# Side-chain swaps in a minibinder against a bacterial phosphopantetheinyl transferase

Our target was a bacterial 4'-phosphopantetheinyl transferase superfamily protein.

Target sequence: MHPQERAYVGDAVPLRRAQFADARACARNALTDLTGHDHADTVIAKGERGMPLFPHGIVGSLTHTTGFRAAVVARTNTLKSIGVDAEVAKPLPDGVSNVVLTPRDLQNIAAVRQHGQQDVQHNKSDPRFSSTEKILETVVFSAKEALYKSWFPLTHVFLDFAEADIELRHDGTLTASVHHDAACGTVPRTIPGRWMVSSGYVVTSTW

Starting minibinder: SVKEKMNKDLQEAFSEISPGGDVAYSFNLDEVEDLDALTEEQKKKIKEDHARKVERGEKRAAGEDLTEDILPW

In silico complex, binder last:
């Protein structure tokens, strides 16, 4: 971890400091790949309310969870913003679903789960669509975290879980529908994204 | 390998953002021998991470301002 970045984590417990440092190391590797220049010493500062600050002309997102960290970066002439989130592919803890999932999210989860179970060519034992493993609920949570990460750098306004609905599709695409006044003129009301379950992790992105 | 599968899946997902390859990414997976072998400290941190996520939702629903430590960064 660069000395300047150490000040941002302060006295955080060891696991949280390691997660912070690991994700920024991923970002420096991704920046080097994107630009063709060595970014091993590039500082990724904290901006407003802790959002990561990428080099001029570059947008990006960081994520970390138990056993996994990642970063994604792009040039602003390609994307105005991008969000990424990773979660362990397990059910949400009790109480999280109630604060995260809207009635429309629940309707979509039921529909996409049923569709995924009915696809004979692709549904031979796919845990993504299991009613008992409840992974799609975690995918929606992750998508809303990714959405916030793409939303806040453009709007500088908080977005609540209830202010977005997520439409997942069985092919790994998603659409986030945002119900917030700041969406007009700054960020579209619908935002595309992707979701995947791989190696025990849910990974989502929005852009 | 687990890393190779993750990389293949991430590459596929991010290629849809920019088919020309104008998006770069990097990731690391821990060598996790067994998710059931997590230390008590690691289990506590997972619970704390989840609690921050719940707190964000509850405070936003109550109209409270969110602190930096419960944001998803």
């Amino acid at each position: 971890m660069h000395p300047q970045e150490r000040a941002y984590v302060g006295d955080a417990v060891p696991l949280r400091r390691a997660q912070f440092a690991d994700a920024r190391a991923c970002a420096r590797n991704a920046l080097t790949d994107l630009t063709g220049h060595d970014h091993a010493d590039t500082v990724i500062a904290k901006g407003e309310r802790g959002m990561p600050l990428f080099p001029h002309g570059i947008v990006g997102s960081l994520t970390h969870t138990t056993g996994f960290r990642a970063a994604v970066v792009a040039r602003t002439n390609t994307l105005k913003s991008i969000g990424v989130d990773a979660e362990v592919a397990k059910p949400l803890p009790d109480g999280v679903s109630n604060v995260v999932l809207t009635p429309r999210d629940l309707q979509n989860i039921a529909a996409v789960r049923q569709h995924g179970q009915q696809d004979v060519q692709h549904n031979k034992s796919d845990p993504r669509f299991s009613s008992t493993e409840k992974i799609l609920e975690t995918v929606v949570f992750s998508a809303k975290e990714a959405l916030y990460k793409s939303w806040f750098p453009l709007t500088h306004v908080f977005l609540d879980f209830a202010e977005a609905d997520i439409e997942l599709r069985h092919d790994g695409t998603l659409t986030a529908s945002v119900h917030h006044d700041a969406a007009c003129g700054t960020v579209p009301r619908t935002i595309p994204g992707r979701w995947m379950v791989s190696s025990g992790y849910v990974v989502t992105s929005t852009w | 390998s687990v890393k190779e599968k993750m990389n293949k899946d991430l590459q596929e997902a991010f290629s849809e953002i920019s088919p020309g390859g104008d998006v770069a990414y990097s990731f690391n997976l821990d060598e996790v021998e067994d998710l059931d072998a997590l230390t008590e400290e690691q289990k506590k941190k997972i619970k704390e991470d989840h609690a921050r996520k719940v707190e964000r939702g509850e405070k936003r629903a109550a109209g409270e301002d969110l602190t930096e430590d419960i944001l998803p960064w």

Every structure and binding change here was predicted by computer, not measured.

## N28D

The N28D variant's predicted affinity matched that of its parent, the starting design. On the binder's strand, Asn28 made backbone hydrogen bonds with the target's Arg69. Aspartate kept them and added a salt bridge to that arginine, perhaps worth no more than the cost of shedding water. The swap was left behind.

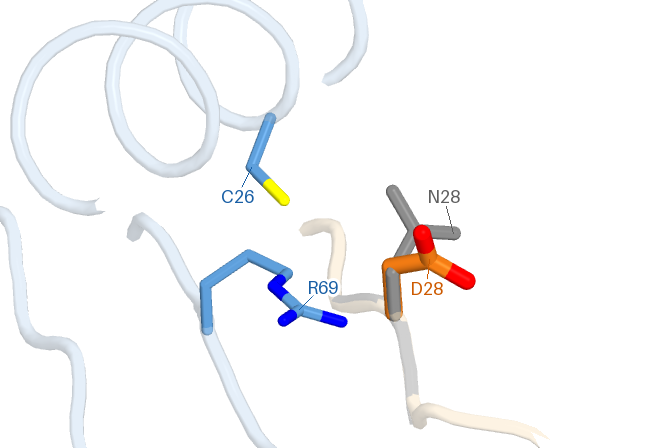
N28D near target Cys26 and Arg69, with the old side chain gray, the new one orange and target residues blue. These views use one predicted model apiece and draw its polar contacts as dashes; the description keeps to bonds found in a majority of the models.

## F27E+D30Q

With F27E+D30Q, predicted binding moved downward, so the parent stayed. Glu27 still touched the target's Phe68 and Ala70, but put a charge where the strand had offered a nonpolar ring. In the following loop, Gln30 kept the backbone bond to target Gly67 and lost the salt bridge to target Arg69. Either swap could have been responsible.

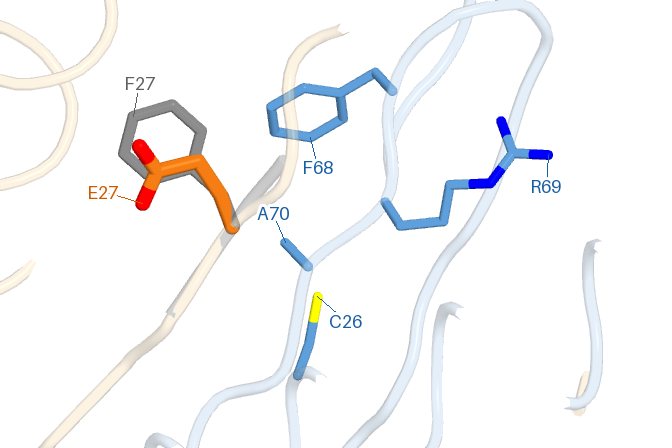
F27E beside target Phe68, Arg69 and Ala70.

## K45I

The predicted consequence of K45I was preserved binding. Lys45, on the binder's second helix, rested against the target's Leu15. Isoleucine suited that nonpolar neighbour and also reached target Arg16, adding a backbone hydrogen bond. The extra contacts brought no evident advantage, and lysine stayed.

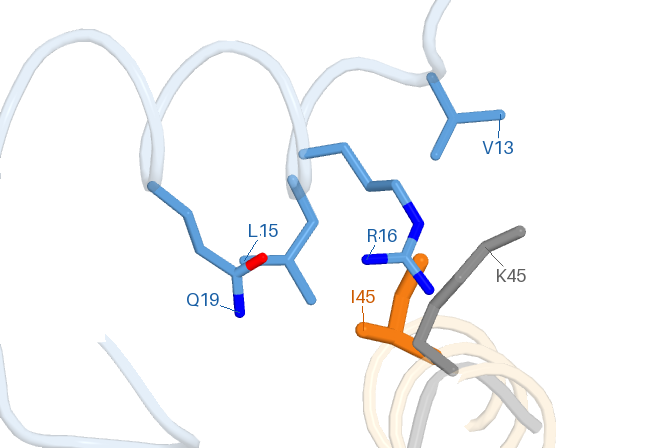
K45I with target Val13, Leu15, Arg16 and Gln19.

## N28Q+L66F

With the parent as baseline, N28Q+L66F kept modelled affinity level. On the strand, Gln28 retained the backbone pairing with target Arg69 and reached target Cys26. In the binder's tail, Leu66 had hydrogen-bonded to target Arg49 and touched target Phe158, whereas phenylalanine only grazed the arginine. Neither swap was kept.

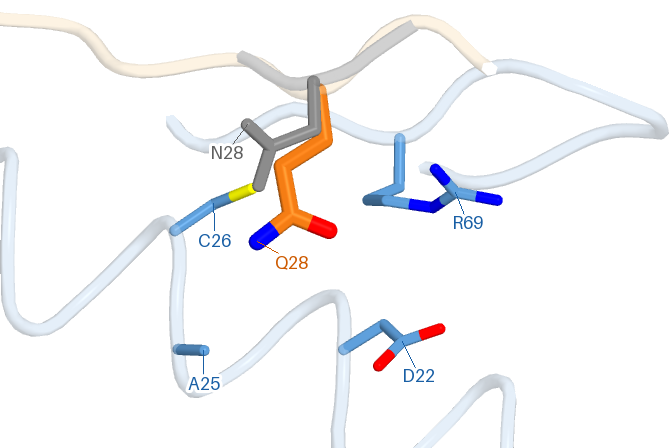
N28Q near target Asp22, Ala25, Cys26 and Arg69.

## L38T

So, L38T versus the parent: they were predicted to bind the same, and leucine stayed. Neither side chain at this binder loop position had a steady target contact. Elsewhere, the binder's Lys53 gained hydrogen bonds while its tail lost contacts, possibly an even trade.

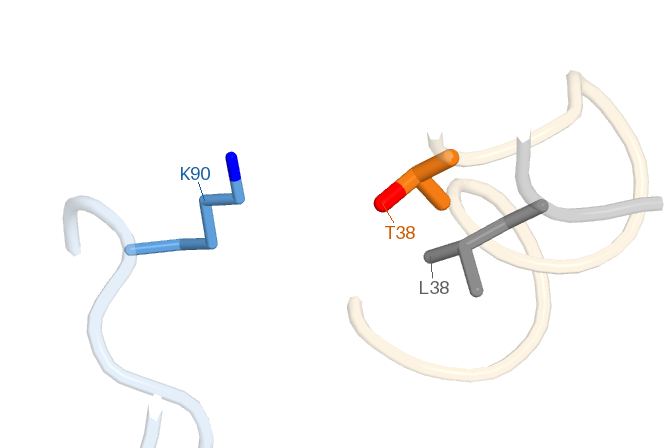
L38T near target Lys90, with the old binder laid onto the new pose.

## K45H+E68K

With K45H+E68K made, binding was expected to be comparable. The binder's His45 leaned on target Leu15, as lysine had. Reversing the charge at tail position 68 removed a salt bridge to target Lys46 and contacts with target Arg49 and Gly50. New backbone hydrogen bonds from the binder's Glu64 and Asp69 may have compensated. The parent stood.

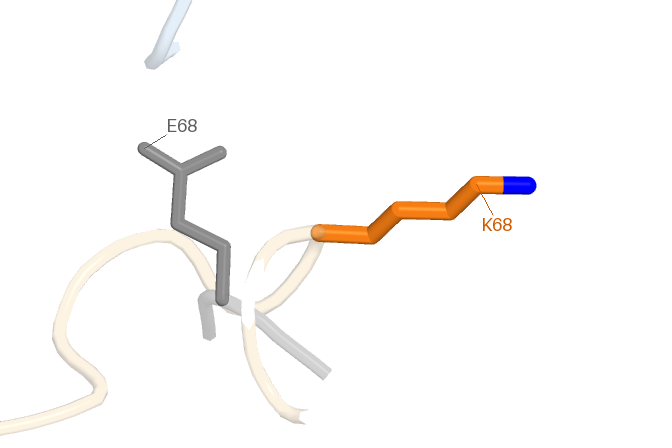
E68K, with the old binder overlaid on the new pose and no target residue close enough to draw.

## L29Q

The L29Q variant's computed affinity was maintained. Leu29, at the end of the binder's strand, lay against the target's Phe68 and Tyr201, and glutamine met both rings too. The spot apparently tolerated a neutral polar group, though the swap was not carried forward.

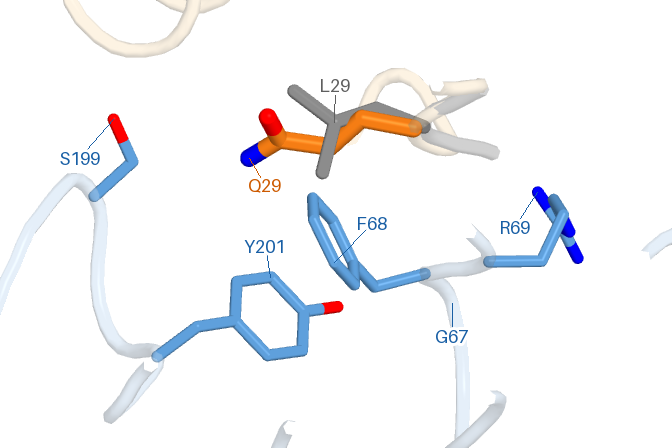
L29Q beside target Phe68 and Tyr201.

## A24E

For A24E, predicted binding moved in neither direction. The strand's Ala24 nestled against target Ala30, Asp33 and Leu34. Glutamate lost the first contact and brought its negative charge near that aspartate. The backbone bond to target Val73 survived, however, and may have mattered more. Alanine stayed.

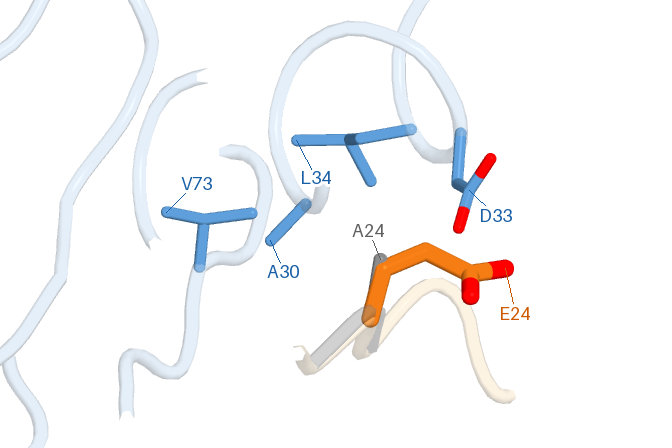
A24E among target Ala30, Asp33, Leu34 and Val73.

## D22N+E33L

The consequence of D22N+E33L was strengthened predicted binding, and this variant became the parent. Both swaps sat in binder loops. Asn22 touched target Thr78, as aspartate had. Glu33 had lacked a steady partner, but Leu33 settled against the target's Thr66, Val88 and Tyr201. Covering that largely nonpolar patch seemed the likelier cause, although the swaps were never separated and the pose also shifted, rearranging the first helix's contacts.

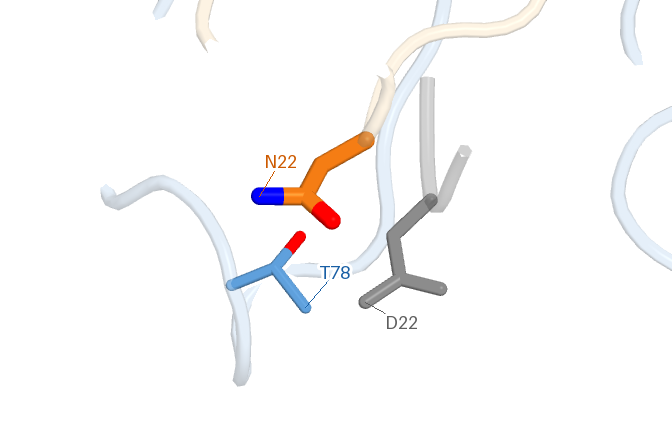
D22N beside target Thr78.

## D65E

Against the new parent, D65E left predicted affinity at baseline and was not kept. In this pose, neither aspartate nor the longer glutamate at this tail position engaged the target steadily, which fitted the lack of change.

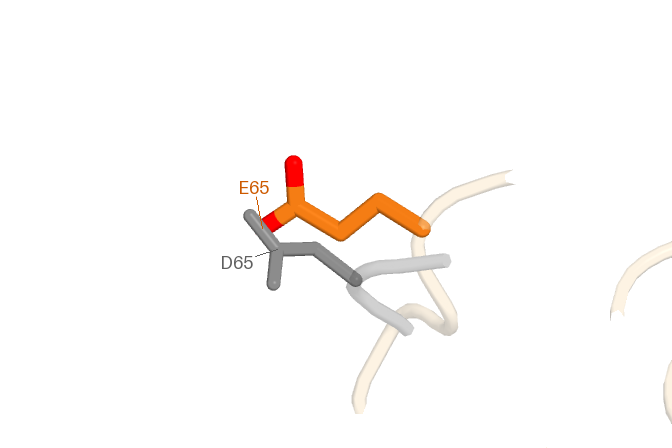
D65E, with the old binder laid onto the new pose and no target residue within drawing range.

## I46V+A61T

I46V+A61T versus the parent: the variant was predicted to bind far more weakly, and was dropped. Both swaps lay on the binder's second helix. Ile46 had touched target Thr66 and Val88, while the shorter valine reached only the latter. Ala61 had brushed target Phe158 and Asp160, whereas threonine hydrogen-bonded to the backbone of target Arg49. The pose shifted, and the first helix lost contacts with target Ser198 and Ser199. Either swap might have unsettled the fit.

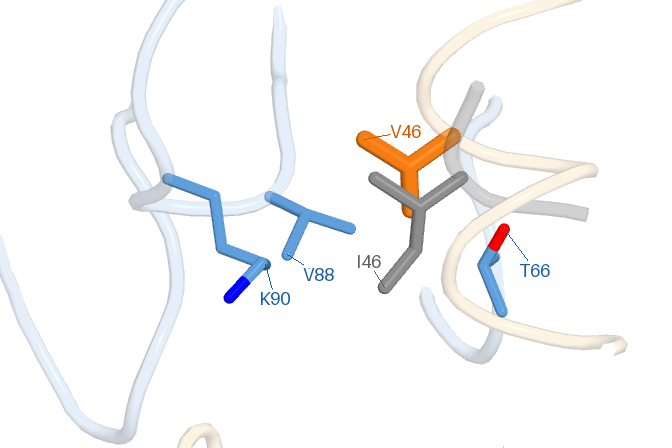
I46V with target Thr66, Val88 and Lys90.

## L33N+G57D

Once L33N+G57D was made, binding was expected to be poorer, so the parent remained. The binder's Asn33 gave up leucine's hold on target Thr66, Val88 and Tyr201, merely skimming that tyrosine and target Gly67. On the second helix, Asp57 hydrogen-bonded to the backbone of target Phe161, which glycine had hardly reached, but sat near the like-charged target Asp160. The pose moved, and both lost packing and repulsion were plausible causes.

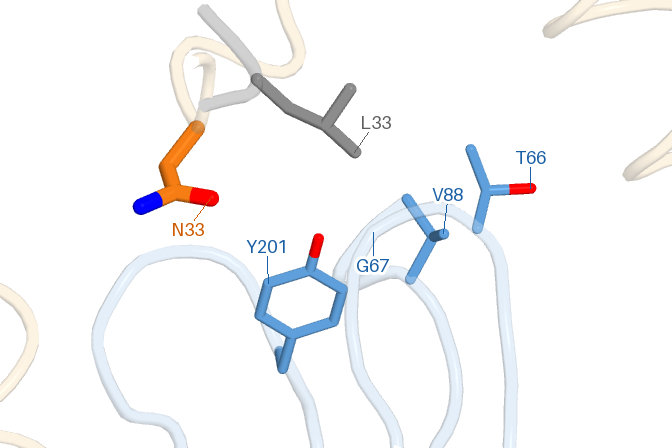
L33N among target Thr66, Gly67, Val88 and Tyr201.

## A61F

The A61F variant's predicted affinity decreased, and alanine stayed. The binder's Ala61 had lightly touched target Phe158 and Asp160, but phenylalanine found no stable contact, and the first helix's contacts rearranged. Together with the threonine-containing variant, this suggested that larger side chains fitted poorly here.

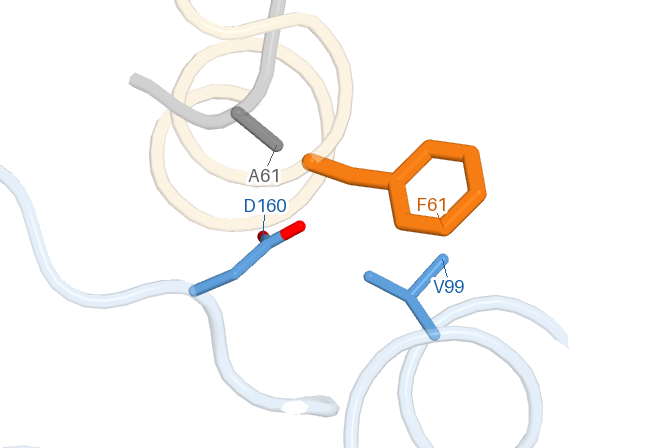
A61F near target Val99 and Asp160, with the old binder overlaid on the new pose.

## H50W

For H50W, the direction of predicted binding was upward, and the variant became the parent. His50, on the binder's second helix, had touched only the target's Pro93. Tryptophan kept that contact and extended to target Leu92 and Phe141. Its broader ring probably covered this hydrophobic surface more fully, and no other swap shared the credit.

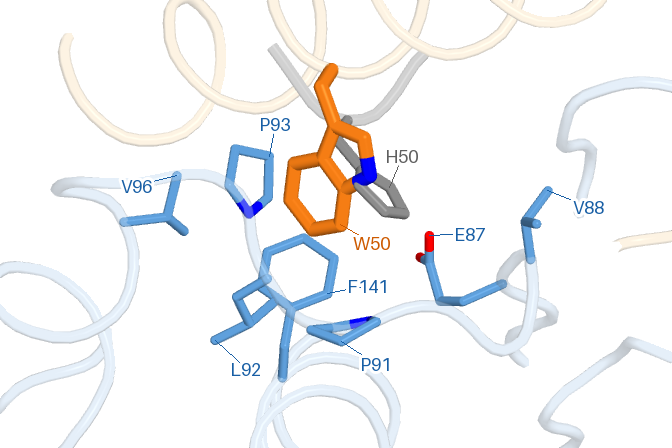
H50W beside target Leu92, Pro93 and Phe141.

## P72S

The modelled consequence of P72S was weakened binding, so proline was retained. Near the tip of the binder's tail, Pro72 lay against target Tyr148 and Lys149, with a backbone hydrogen bond to the lysine. Serine lost all of this. Proline's ring probably supplied both a nonpolar surface and the stiffness to position the tail.

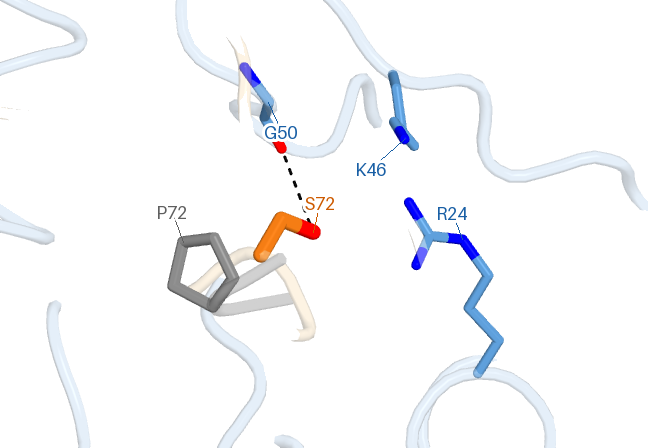
P72S with target Arg24, Lys46 and Gly50, the old binder laid onto the new pose.

## D22N+E33L+H50W

The best design overall carried D22N+E33L+H50W. It was predicted to bind far better than the start, and its interface was modelled with confidence.

Final sequence: SVKEKMNKDLQEAFSEISPGGNVAYSFNLDEVLDLDALTEEQKKKIKEDWARKVERGEKRAAGEDLTEDILPW

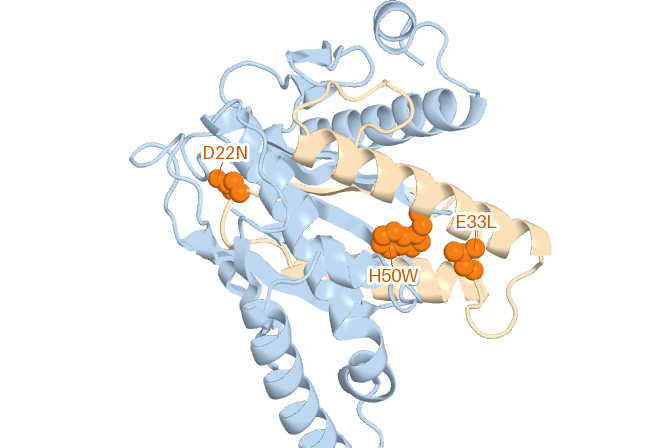
The whole final complex, with the target pale blue, the binder pale orange and side chains that differ from the start as orange spheres.

So what did this target want from a binder? The predictions favored hydrophobic side chains on its nonpolar patches. The clearest cases were a large aromatic at binder position 50, against target Leu92, Pro93 and Phe141, and proline at 72, against target Tyr148 and Lys149. Paired swaps pointed less firmly to the binder's Leu33, Phe27 and Ile46, and to an acid at 30 facing target Arg69.

The binder's strand paired with the target's backbone, and tolerated the polar swaps tried at 24, 28 and 29. The binder's Leu10, Phe14, Ile17 and Trp73 supplied further packing, while its Lys53, Arg56 and Arg60 formed salt bridges with target Glu87 or Glu145, although none of these was varied.

The predictions argued against enlarging binder Ala61 or trading Pro72 for serine and, more tentatively, against acids at 27 and 57 or a polar residue at 33. Adding a salt bridge at 28 or losing one at 68 made little difference, so a contact gained or lost was not enough, on its own, to forecast the computed outcome.